# Supplementary Note: Side-Chain Preferences of a Minibinder at the Single-Stranded DNA-Binding Protein Surface

## The target and its site

The target was single-stranded DNA-binding protein, which coats exposed single strands of DNA; the chain modelled may be one domain of it.

Target sequence: MIKLQFIGYLGRDVVRKEVNGNVVLNFPVAVNERFRNREGVLEERTTWVDCSLWNREVMAAHLHQGTLVYVEGGPRVEGYITRTDQPAAAIRLRVYHMQLLSRKDEERRRPAPVEVPAVPEQELVEEQPADDLPF

The binder was an 86-residue minibinder.

Starting design: GDDDDEGVERRFYRLRVRDSKGKRYILYIVLVYDKNEKVLDIPLALDGYPKDIEIDFPPSVSEKEVYREAKKRAKAAIKELLKKAQ

Here is the predicted structure of the unmutated complex.
Amino acid sequence: MIKLQFIGYLGRDVVRKEVNGNVVLNFPVAVNERFRNREGVLEERTTWVDCSLWNREVMAAHLHQGTLVYVEGGPRVEGYITRTDQPAAAIRLRVYHMQLLSRKDEERRRPAPVEVPAVPEQELVEEQPADDLPF
Amino acid sequence: GDDDDEGVERRFYRLRVRDSKGKRYILYIVLVYDKNEKVLDIPLALDGYPKDIEIDFPPSVSEKEVYREAKKRAKAAIKELLKKAQ
């Protein structure tokens, strides 16, 4: 089995579709990375992952452009030809597990671990120098 | 699928942190512990810029020791990210 895990932002609002009586939520996630190249120069790279979440319709209300998520899922790479006749590829992901992370407004009201409370969340609210962070 | 997640524990943290110059950041921390393989992954994102940390534990390590080491490693990674953000 191949499984990806990553943290990224939704690139746009979720698209809800119904297929043979099942609800699928489709949303692209941008994974932004910073790294230094061979010359020591800081570079940024964005990897796009096209996510599909099945039979979890209630999540649609939380999946908007700019939402930060943690995602785990089964990947598949699909090749295609662009409108300019160029070969391209897309990472498609069937979501197995996800967690909403960026809830600035909602976190003030409801900083919840969502539908998978296997491990209790610890409360973390402190402005400290990094070497003094409370855990 | 879900059958592959048996023995996997997940914890999620959100921290508000500052660098030495007082600039503020939000750090998201995920601890993913596979009890069967004794492997801990620590996906991090500083204001949405992800980073991963992986820790292998010997079979005799207790769960309490796993989470203590994970917090230590996450704290160290936070310091490195804040230095690079300057």

The site combined target strands, including Ile7, Asn32, Arg34, Leu68, Tyr70 and His97, with loops around Leu101 and from Val125 to Phe135. Structures and outcomes alike were computed, not measured, so real binding could differ from the effects described here. Each candidate applied its edits to the baseline, meaning the best design so far.

## Strand 2, strand 4 and the surfaces they face

The first candidate carried D4I + Y28W + K79H. In the baseline, the binder's loop residue Asp4 packed against the target's Met1, Tyr28 on strand 2 lay against Leu68 and Leu101, and Lys79 on helix 1 only grazed Asp131. The combination was predicted to impair binding severely, and the baseline was kept. The model settled on no reliable pose, so new contacts could not be read. Tryptophan's extra bulk may have fitted poorly beside the two leucines, but three edits changed together.

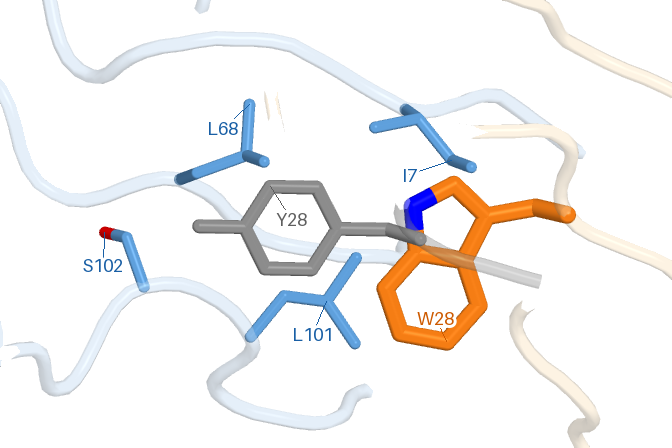
Close-up of Y28W laid onto the earlier design's pose, with the old side chain in gray, the new one in orange and the target's Ile7, Leu68, Leu101 and Ser102 in blue. These views use one predicted model apiece and draw its polar contacts as dashes; the text goes by what most predictions agree on, which may be fewer bonds.

The next candidate was V17L + V30I + Y49E. On the binder, Val17 made slight contact with the target's Gln128, and Val30 packed on Tyr70. Tyr49 on strand 4 packed on Asn32, Arg34 and Glu44 and hydrogen-bonded to Arg34. Predicted binding was far weaker, so none of the edits was carried forward. Again the pose was too uncertain to interpret. Glutamate would have brought a negative charge near the target's Glu44, a possible cost, although Arg34 was also close.

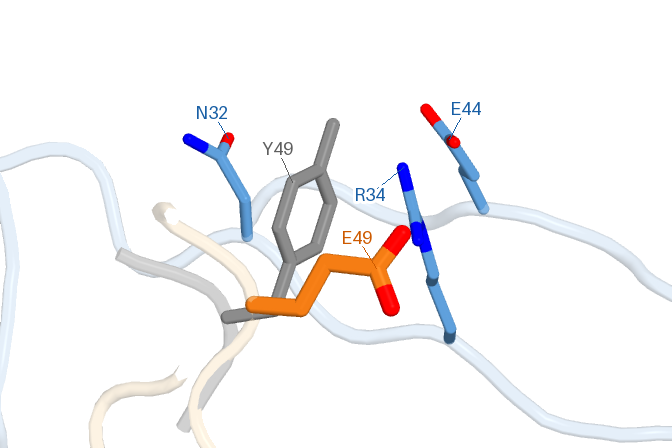
Close-up of Y49E laid onto the earlier design's pose, with the target's Asn32, Arg34 and Glu44.

## The Ile7–Tyr70 surface and the Asn32 edge

P43L + K75R came next. The binder's Pro43, on strand 3, packed on the target's Ile7 and Tyr70. Lys75, on helix 1, packed on Asp131 and Leu133, and its side chain hydrogen-bonded to the backbone of Asp131. The result was a predicted loss, and Pro43 and Lys75 stayed. No dependable contacts were available for the new residues. One edit stayed nonpolar and the other kept its positive charge, so simple chemistry does not explain the drop.

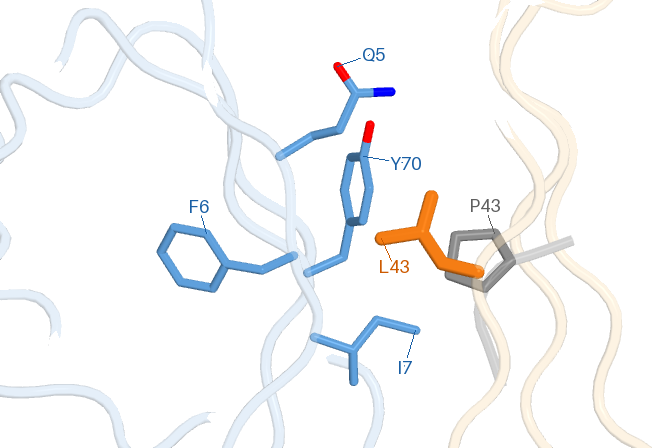
Close-up of P43L, with the target's Gln5, Phe6, Ile7 and Tyr70.

The following candidate, V30L + P43L + Y49N + P50V, altered four contact residues. Val30 and Pro43 both packed on the target's Tyr70, with Pro43 also reaching Ile7; Tyr49 held its contacts with Asn32, Arg34 and Glu44; and Pro50 packed on Asn32. The edits were predicted to destabilize the complex strongly, leaving the baseline as it was. The new interface was not resolved with confidence. Asparagine has no aromatic ring to replace that of Tyr49, which may have contributed, but no single edit can be blamed.

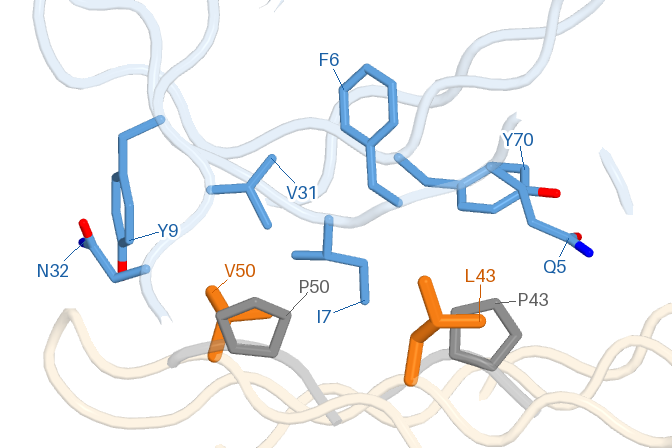
Close-up of P43L and P50V, with the target's Gln5, Phe6, Ile7, Tyr9, Val31, Asn32 and Tyr70.

## The Glu72–His97 patch and the tail-facing residues

In D2Y + D5Q + R10E + V17A, most edits fell near charged or polar target residues. The binder's Asp2 grazed the target's Tyr96, and Asp5 formed a salt bridge with Lys3 despite lying near the like-charged Glu72. Arg10 formed a salt bridge with Glu72 and packed on His97, though Lys3 was close by, while Val17 touched Gln128 lightly. Binding was predicted to be far weaker, and the baseline stood. Contacts could not be assigned. R10E would have set two negative charges near each other, a likely source of repulsion.

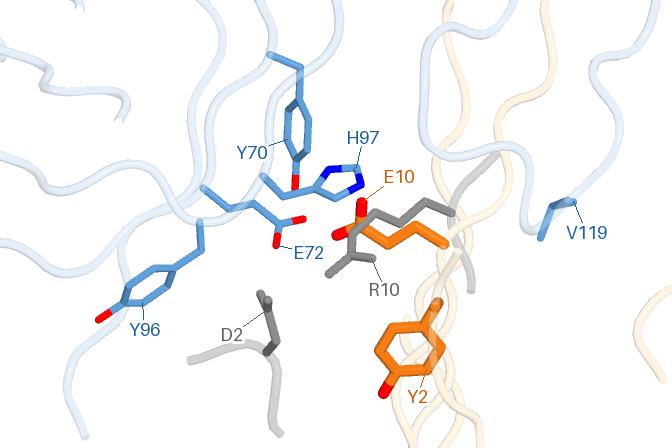
Close-up of R10E and D2Y laid onto the earlier design's pose, with the target's Tyr70, Glu72, Tyr96, His97 and Val119.

Next came D4V + Y28K + G48N + Y49F. The binder's Asp4 packed on the target's Met1, Tyr28 on Leu68 and Leu101, and Tyr49 on Asn32, Arg34 and Glu44, while Gly48 made minor contact with Tyr9 and Asn32. This set was predicted to be very harmful and was dropped. Its pose remained unclear. Placing lysine's charge against two nonpolar leucines probably did not help.

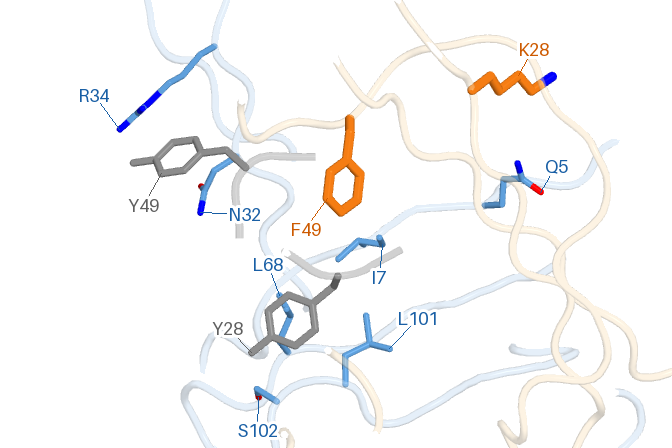
Close-up of Y28K and Y49F laid onto the earlier design's pose, with the target's Gln5, Ile7, Asn32, Arg34, Leu68, Leu101 and Ser102.

R10Q + Y13H + L82F returned to Arg10, with its salt bridge to the target's Glu72 and its packing on His97. The binder's Tyr13 and Leu82 had only light contacts, with Gln122 and Ala130 respectively. A large predicted loss followed, and all three original residues remained. No trustworthy pose emerged. Neutral glutamine cannot form the salt bridge that Arg10 made, which may account for part of the loss.

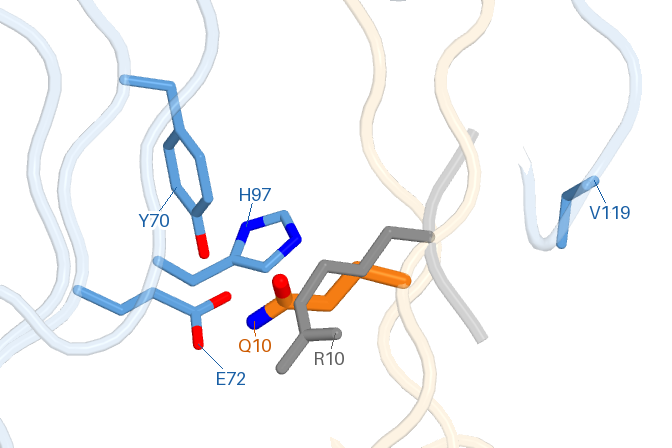
Close-up of R10Q laid onto the earlier design's pose, with the target's Tyr70, Glu72, His97 and Val119.

The candidate L15V + Y49R + I78T touched three separate places. The binder's Leu15 lightly met the target's Leu133 and Pro134, Tyr49 sat against Asn32, Arg34 and Glu44, and Ile78 packed on Leu133. Predicted binding was much weaker, so the baseline did not change. The replacements had no well-defined contacts. Arginine at position 49 would have added positive charge near the target's Arg34, one possible penalty among three edits.

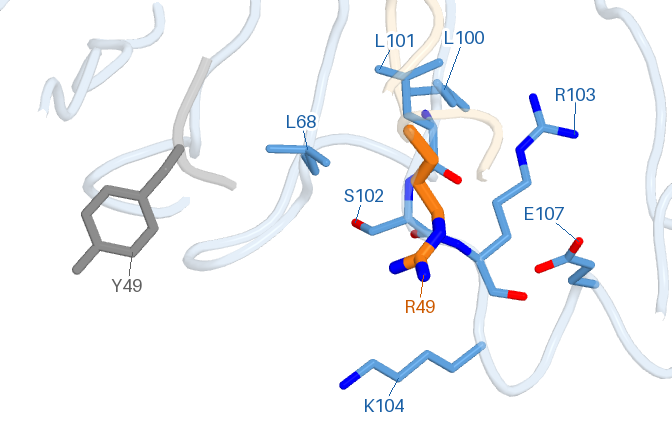
Close-up of Y49R laid onto the earlier design's pose, with the target's Leu68, Leu100, Leu101, Ser102, Arg103, Lys104 and Glu107.

Y13W + R14K + D47V + G48M altered binder residues with only marginal contacts: Tyr13 with the target's Gln122, Arg14 with Leu101 and Leu124, Asp47 with Tyr9, and Gly48 with Tyr9 and Asn32. Even so, the edits were predicted to impair binding severely and were not kept. The modelled arrangement was unreliable, and the slight starting contacts do not explain so large a loss.

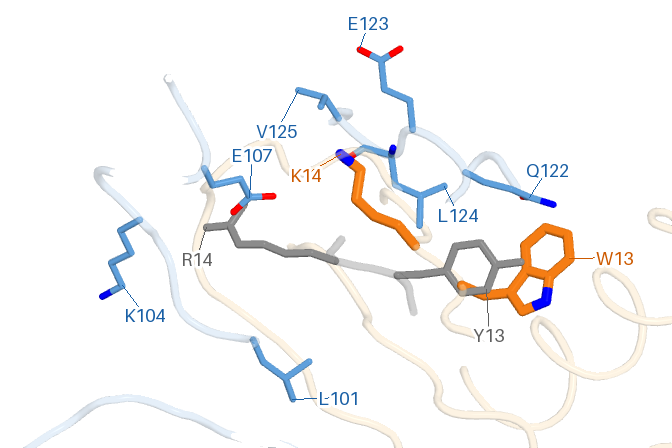
Close-up of R14K and Y13W laid onto the earlier design's pose, with the target's Leu101, Lys104, Glu107, Gln122, Glu123, Leu124 and Val125.

## Strand 1, strand 3 and helix 1

D5E + F12Y + D41N + P43F was tried next. On the binder, Asp5 bridged to the target's Lys3 near Glu72, Phe12 packed on Tyr70 and Gln99, Asp41 hydrogen-bonded to Gln5, and Pro43 packed on Ile7 and Tyr70. There was a large predicted gain, and all four edits entered the baseline. Glu5 kept the same charged neighbors, Tyr12 gained a hydrogen bond to His97 while staying on Gln99, and Asn41 retained only slight contact with Gln5. Phe43 packed on Gln5 as well as Ile7 and Tyr70. Phenylalanine's larger nonpolar surface may have helped there, but the four effects were not separated.

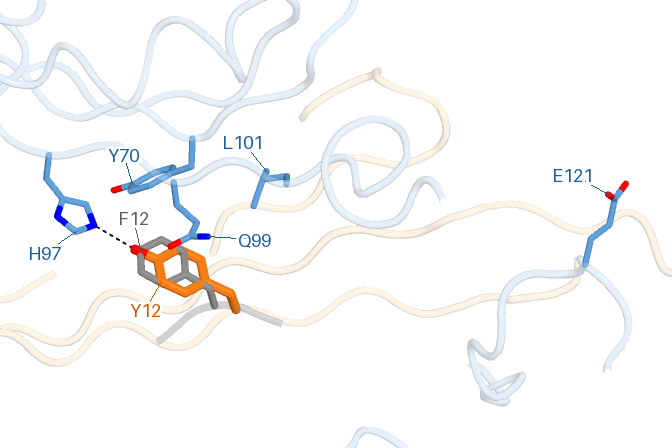
Close-up of F12Y, with the target's Tyr70, His97, Gln99, Leu101 and Glu121.

Y49F + K75R + K84L followed. The binder's Tyr49 packed on the target's Asn32, Arg34 and Glu44, now with a hydrogen bond to Glu44. The Lys75 side chain bonded to the backbone of Asp131 and packed on Asp131 and Leu133; Lys84 grazed Arg34. The candidate was predicted to improve binding, and its edits were carried forward. Phe49 kept the packing without the hydrogen bond, and Arg75 kept its bond but lost Leu133. Leu84 packed on Arg34 and Phe35, where a nonpolar side chain may suit the phenylalanine.

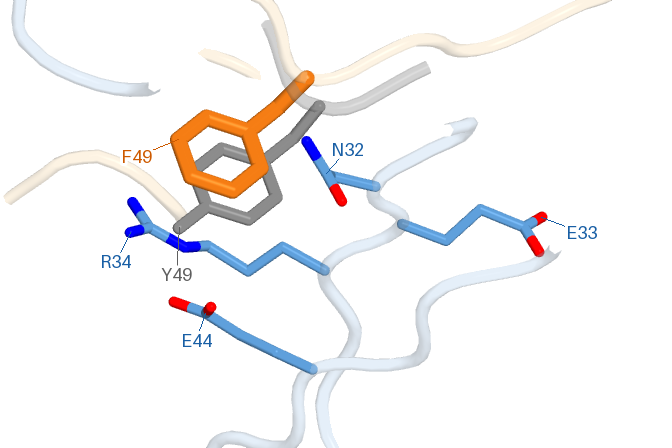
Close-up of Y49F, with the target's Asn32, Glu33, Arg34 and Glu44.

In Y13E + I26M + V30W + G48T, the binder's Tyr13 now packed on the target's Gln122, Pro134 and Phe135, Ile26 on Glu106, and Val30 on Tyr70 and Leu101. Gly48 lightly touched Tyr9, Asn32 and Leu68. Predicted binding became far weaker, and the edits were set aside. The new pose could not be trusted. Glutamate's charge was probably a poor match for Pro134 and Phe135, though V30W or another edit could also have mattered.

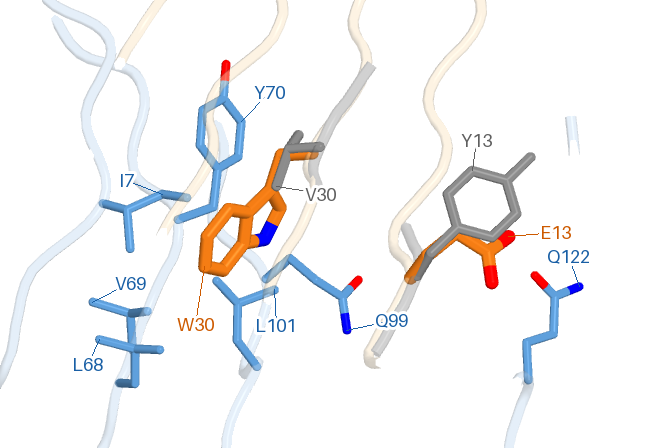
Close-up of V30W and Y13E laid onto the earlier design's pose, with the target's Ile7, Leu68, Val69, Tyr70, Gln99, Leu101 and Gln122.

D19F + K71R paired a binder residue without steady target contact, Asp19, with Lys71, which packed on the target's Leu133 and Phe135. The pair was predicted to be essentially harmless; with no gain, the baseline was retained. Phe19 still found no steady partner, and Arg71 packed on the same two residues. Elsewhere, Arg14 lost a salt bridge with Glu106 and Tyr28 a hydrogen bond to it. The positive charge kept at position 71 may explain the small effect there.

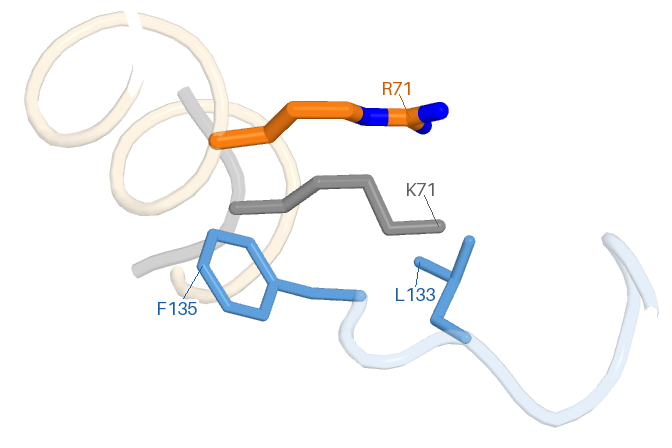
Close-up of K71R, with the target's Leu133 and Phe135.

## The Asn32 edge, Glu127 and the C-terminal loop

P50G + L82V changed the binder's Pro50, which packed on the target's Asn32 and Glu33, and Leu82, which had no steady contact. The candidate was predicted to stabilize the complex, and Gly50 and Val82 joined the baseline. Gly50 formed a backbone-to-backbone hydrogen bond with Asn32, while Val82 remained without steady contact. Tyr12 also gained packing on Leu101, Ala45 on Leu68, and Asp47 a salt bridge with Arg34. Glycine's backbone is freer than proline's to hydrogen-bond, which may have contributed.

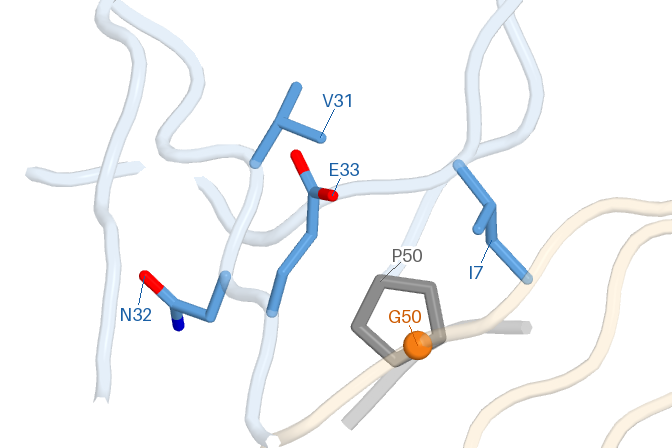
Close-up of P50G, with the target's Ile7, Val31, Asn32 and Glu33.

For R18F + N41H + L81P, the main contact at stake was the binder's Arg18, which packed on the target's Glu127 and formed a salt bridge with it. Asn41 and Leu81 only brushed Gln5 and Arg34. The outcome was a predicted loss, so the baseline kept its residues. Phe18 and Pro81 had no steady contact, and His41 still met Gln5 slightly. Some packing appeared elsewhere, but the three contacts gained with the previous candidate disappeared. Phenylalanine cannot pair with Glu127's charge, a plausible part of the loss.

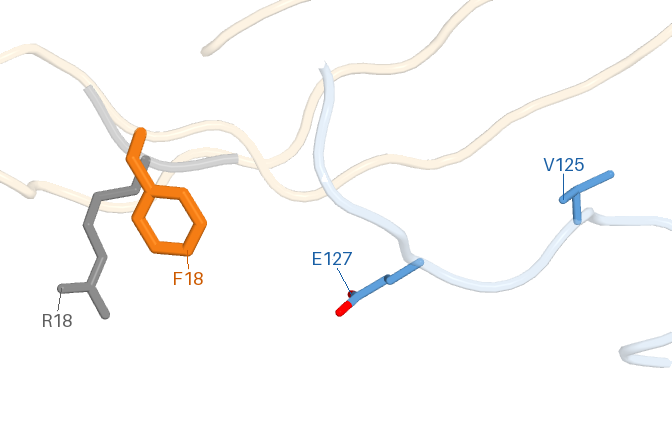
Close-up of R18F, with the target's Val125 and Glu127.

Y13F + L46Y + Y67F involved the binder's Tyr13, packed on the target's Pro134 and Phe135, and two residues with slight contacts, Leu46 with Arg34 and Tyr67 with Phe135. Predicted binding was about the same, and the baseline was left unchanged. Phe13 preserved the packing, Tyr46 lost its slight contact, and Phe67 kept its own. Retaining an aromatic ring at position 13 probably preserved what mattered there.

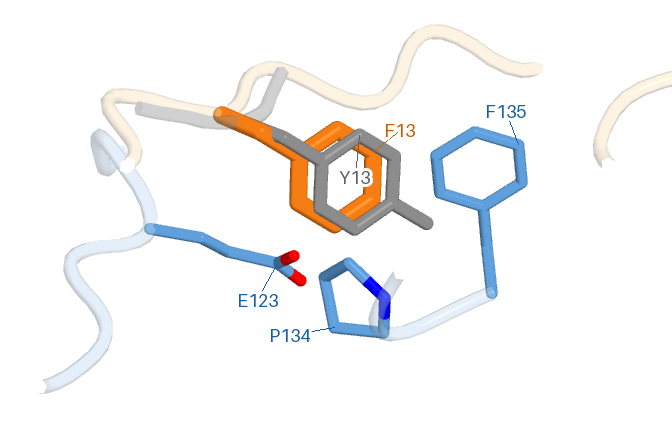
Close-up of Y13F, with the target's Glu123, Pro134 and Phe135.

E5K + V32L + K71E altered the binder's Glu5, which lay near the like-charged Glu72 of the target; Val32, which packed on Tyr70; and Lys71. Lys71 packed on Leu133 and Phe135, and its side chain hydrogen-bonded to the backbone of Phe135. Predicted binding was weaker, and the edits were rejected. Lys5 made no steady contact, Leu32 stayed on Tyr70, and Glu71 kept only Phe135. Tyr12 also lost Leu101, and Ala45 lost Ile7. Reversing the charge at position 71 may have cost the hydrogen bond, but its effect was not isolated.

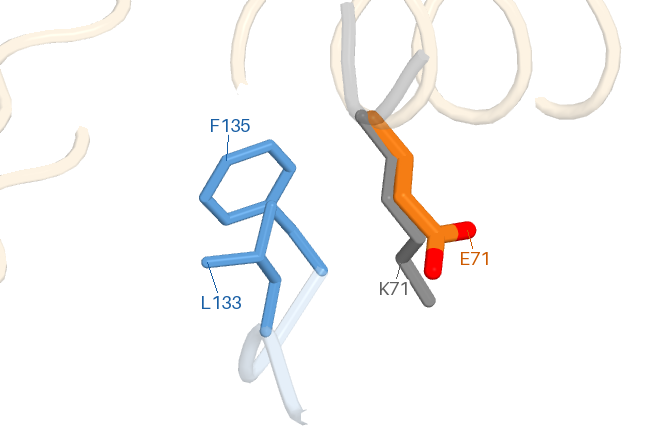
Close-up of K71E, with the target's Leu133 and Phe135.

The best design overall was therefore the P50G + L82V candidate, which also carried D5E, F12Y, D41N, P43F, Y49F, K75R and K84L. Its predicted binding was far stronger than that of the starting design.

Final design: GDDDEEGVERRYYRLRVRDSKGKRYILYIVLVYDKNEKVLNIFLALDGFGKDIEIDFPPSVSEKEVYREAKKRARAAIKELVKLAQ

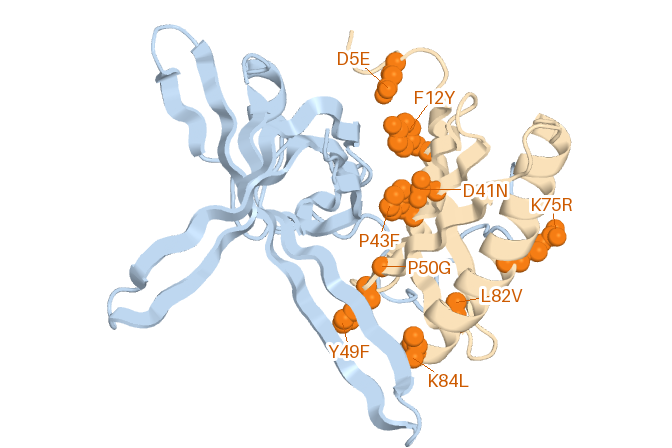
The whole final complex, with the target in pale blue, the binder in pale orange, and the side chains that differ from the start as orange spheres.

## What this target wants from a binder

The predictions favor a broad nonpolar face on the binder. Phe43 covered the target's Ile7 and Tyr70, supported by Val30 and Val32, while Tyr28 covered Leu68 and Leu101. Leucine at position 43 appeared only in weaker candidates, as did tryptophan or lysine at position 28, always alongside other edits.

Around this face, charge should complement the target. Arg10 suited Glu72 and His97, and Arg18 suited Glu127; candidates that replaced either one lost predicted binding. Tyr12 added a hydrogen bond to His97. Along the Asn32 edge, the favored pair was Phe49 for packing and Gly50 for a backbone hydrogen bond. Glutamate, asparagine and arginine at position 49 all came with large losses, but Y49F also appeared in one failed set, so its benefit depended on its companions or on the baseline.

Toward the C-terminal loop, an aromatic residue at position 13 that can pack on Pro134 and Phe135 is a sensible choice: phenylalanine was tolerated, whereas histidine, tryptophan and glutamate came in failed combinations. A positive side chain at position 71 was also favored over glutamate. Arg75 was acceptable in the best design, although the same edit had earlier been part of a weaker candidate. The main things to avoid are negative charge near Glu72, unpaired charge against the nonpolar patches, and the loss of Arg18's partner at Glu127. Because most edits were tested together, these remain predicted preferences rather than isolated effects.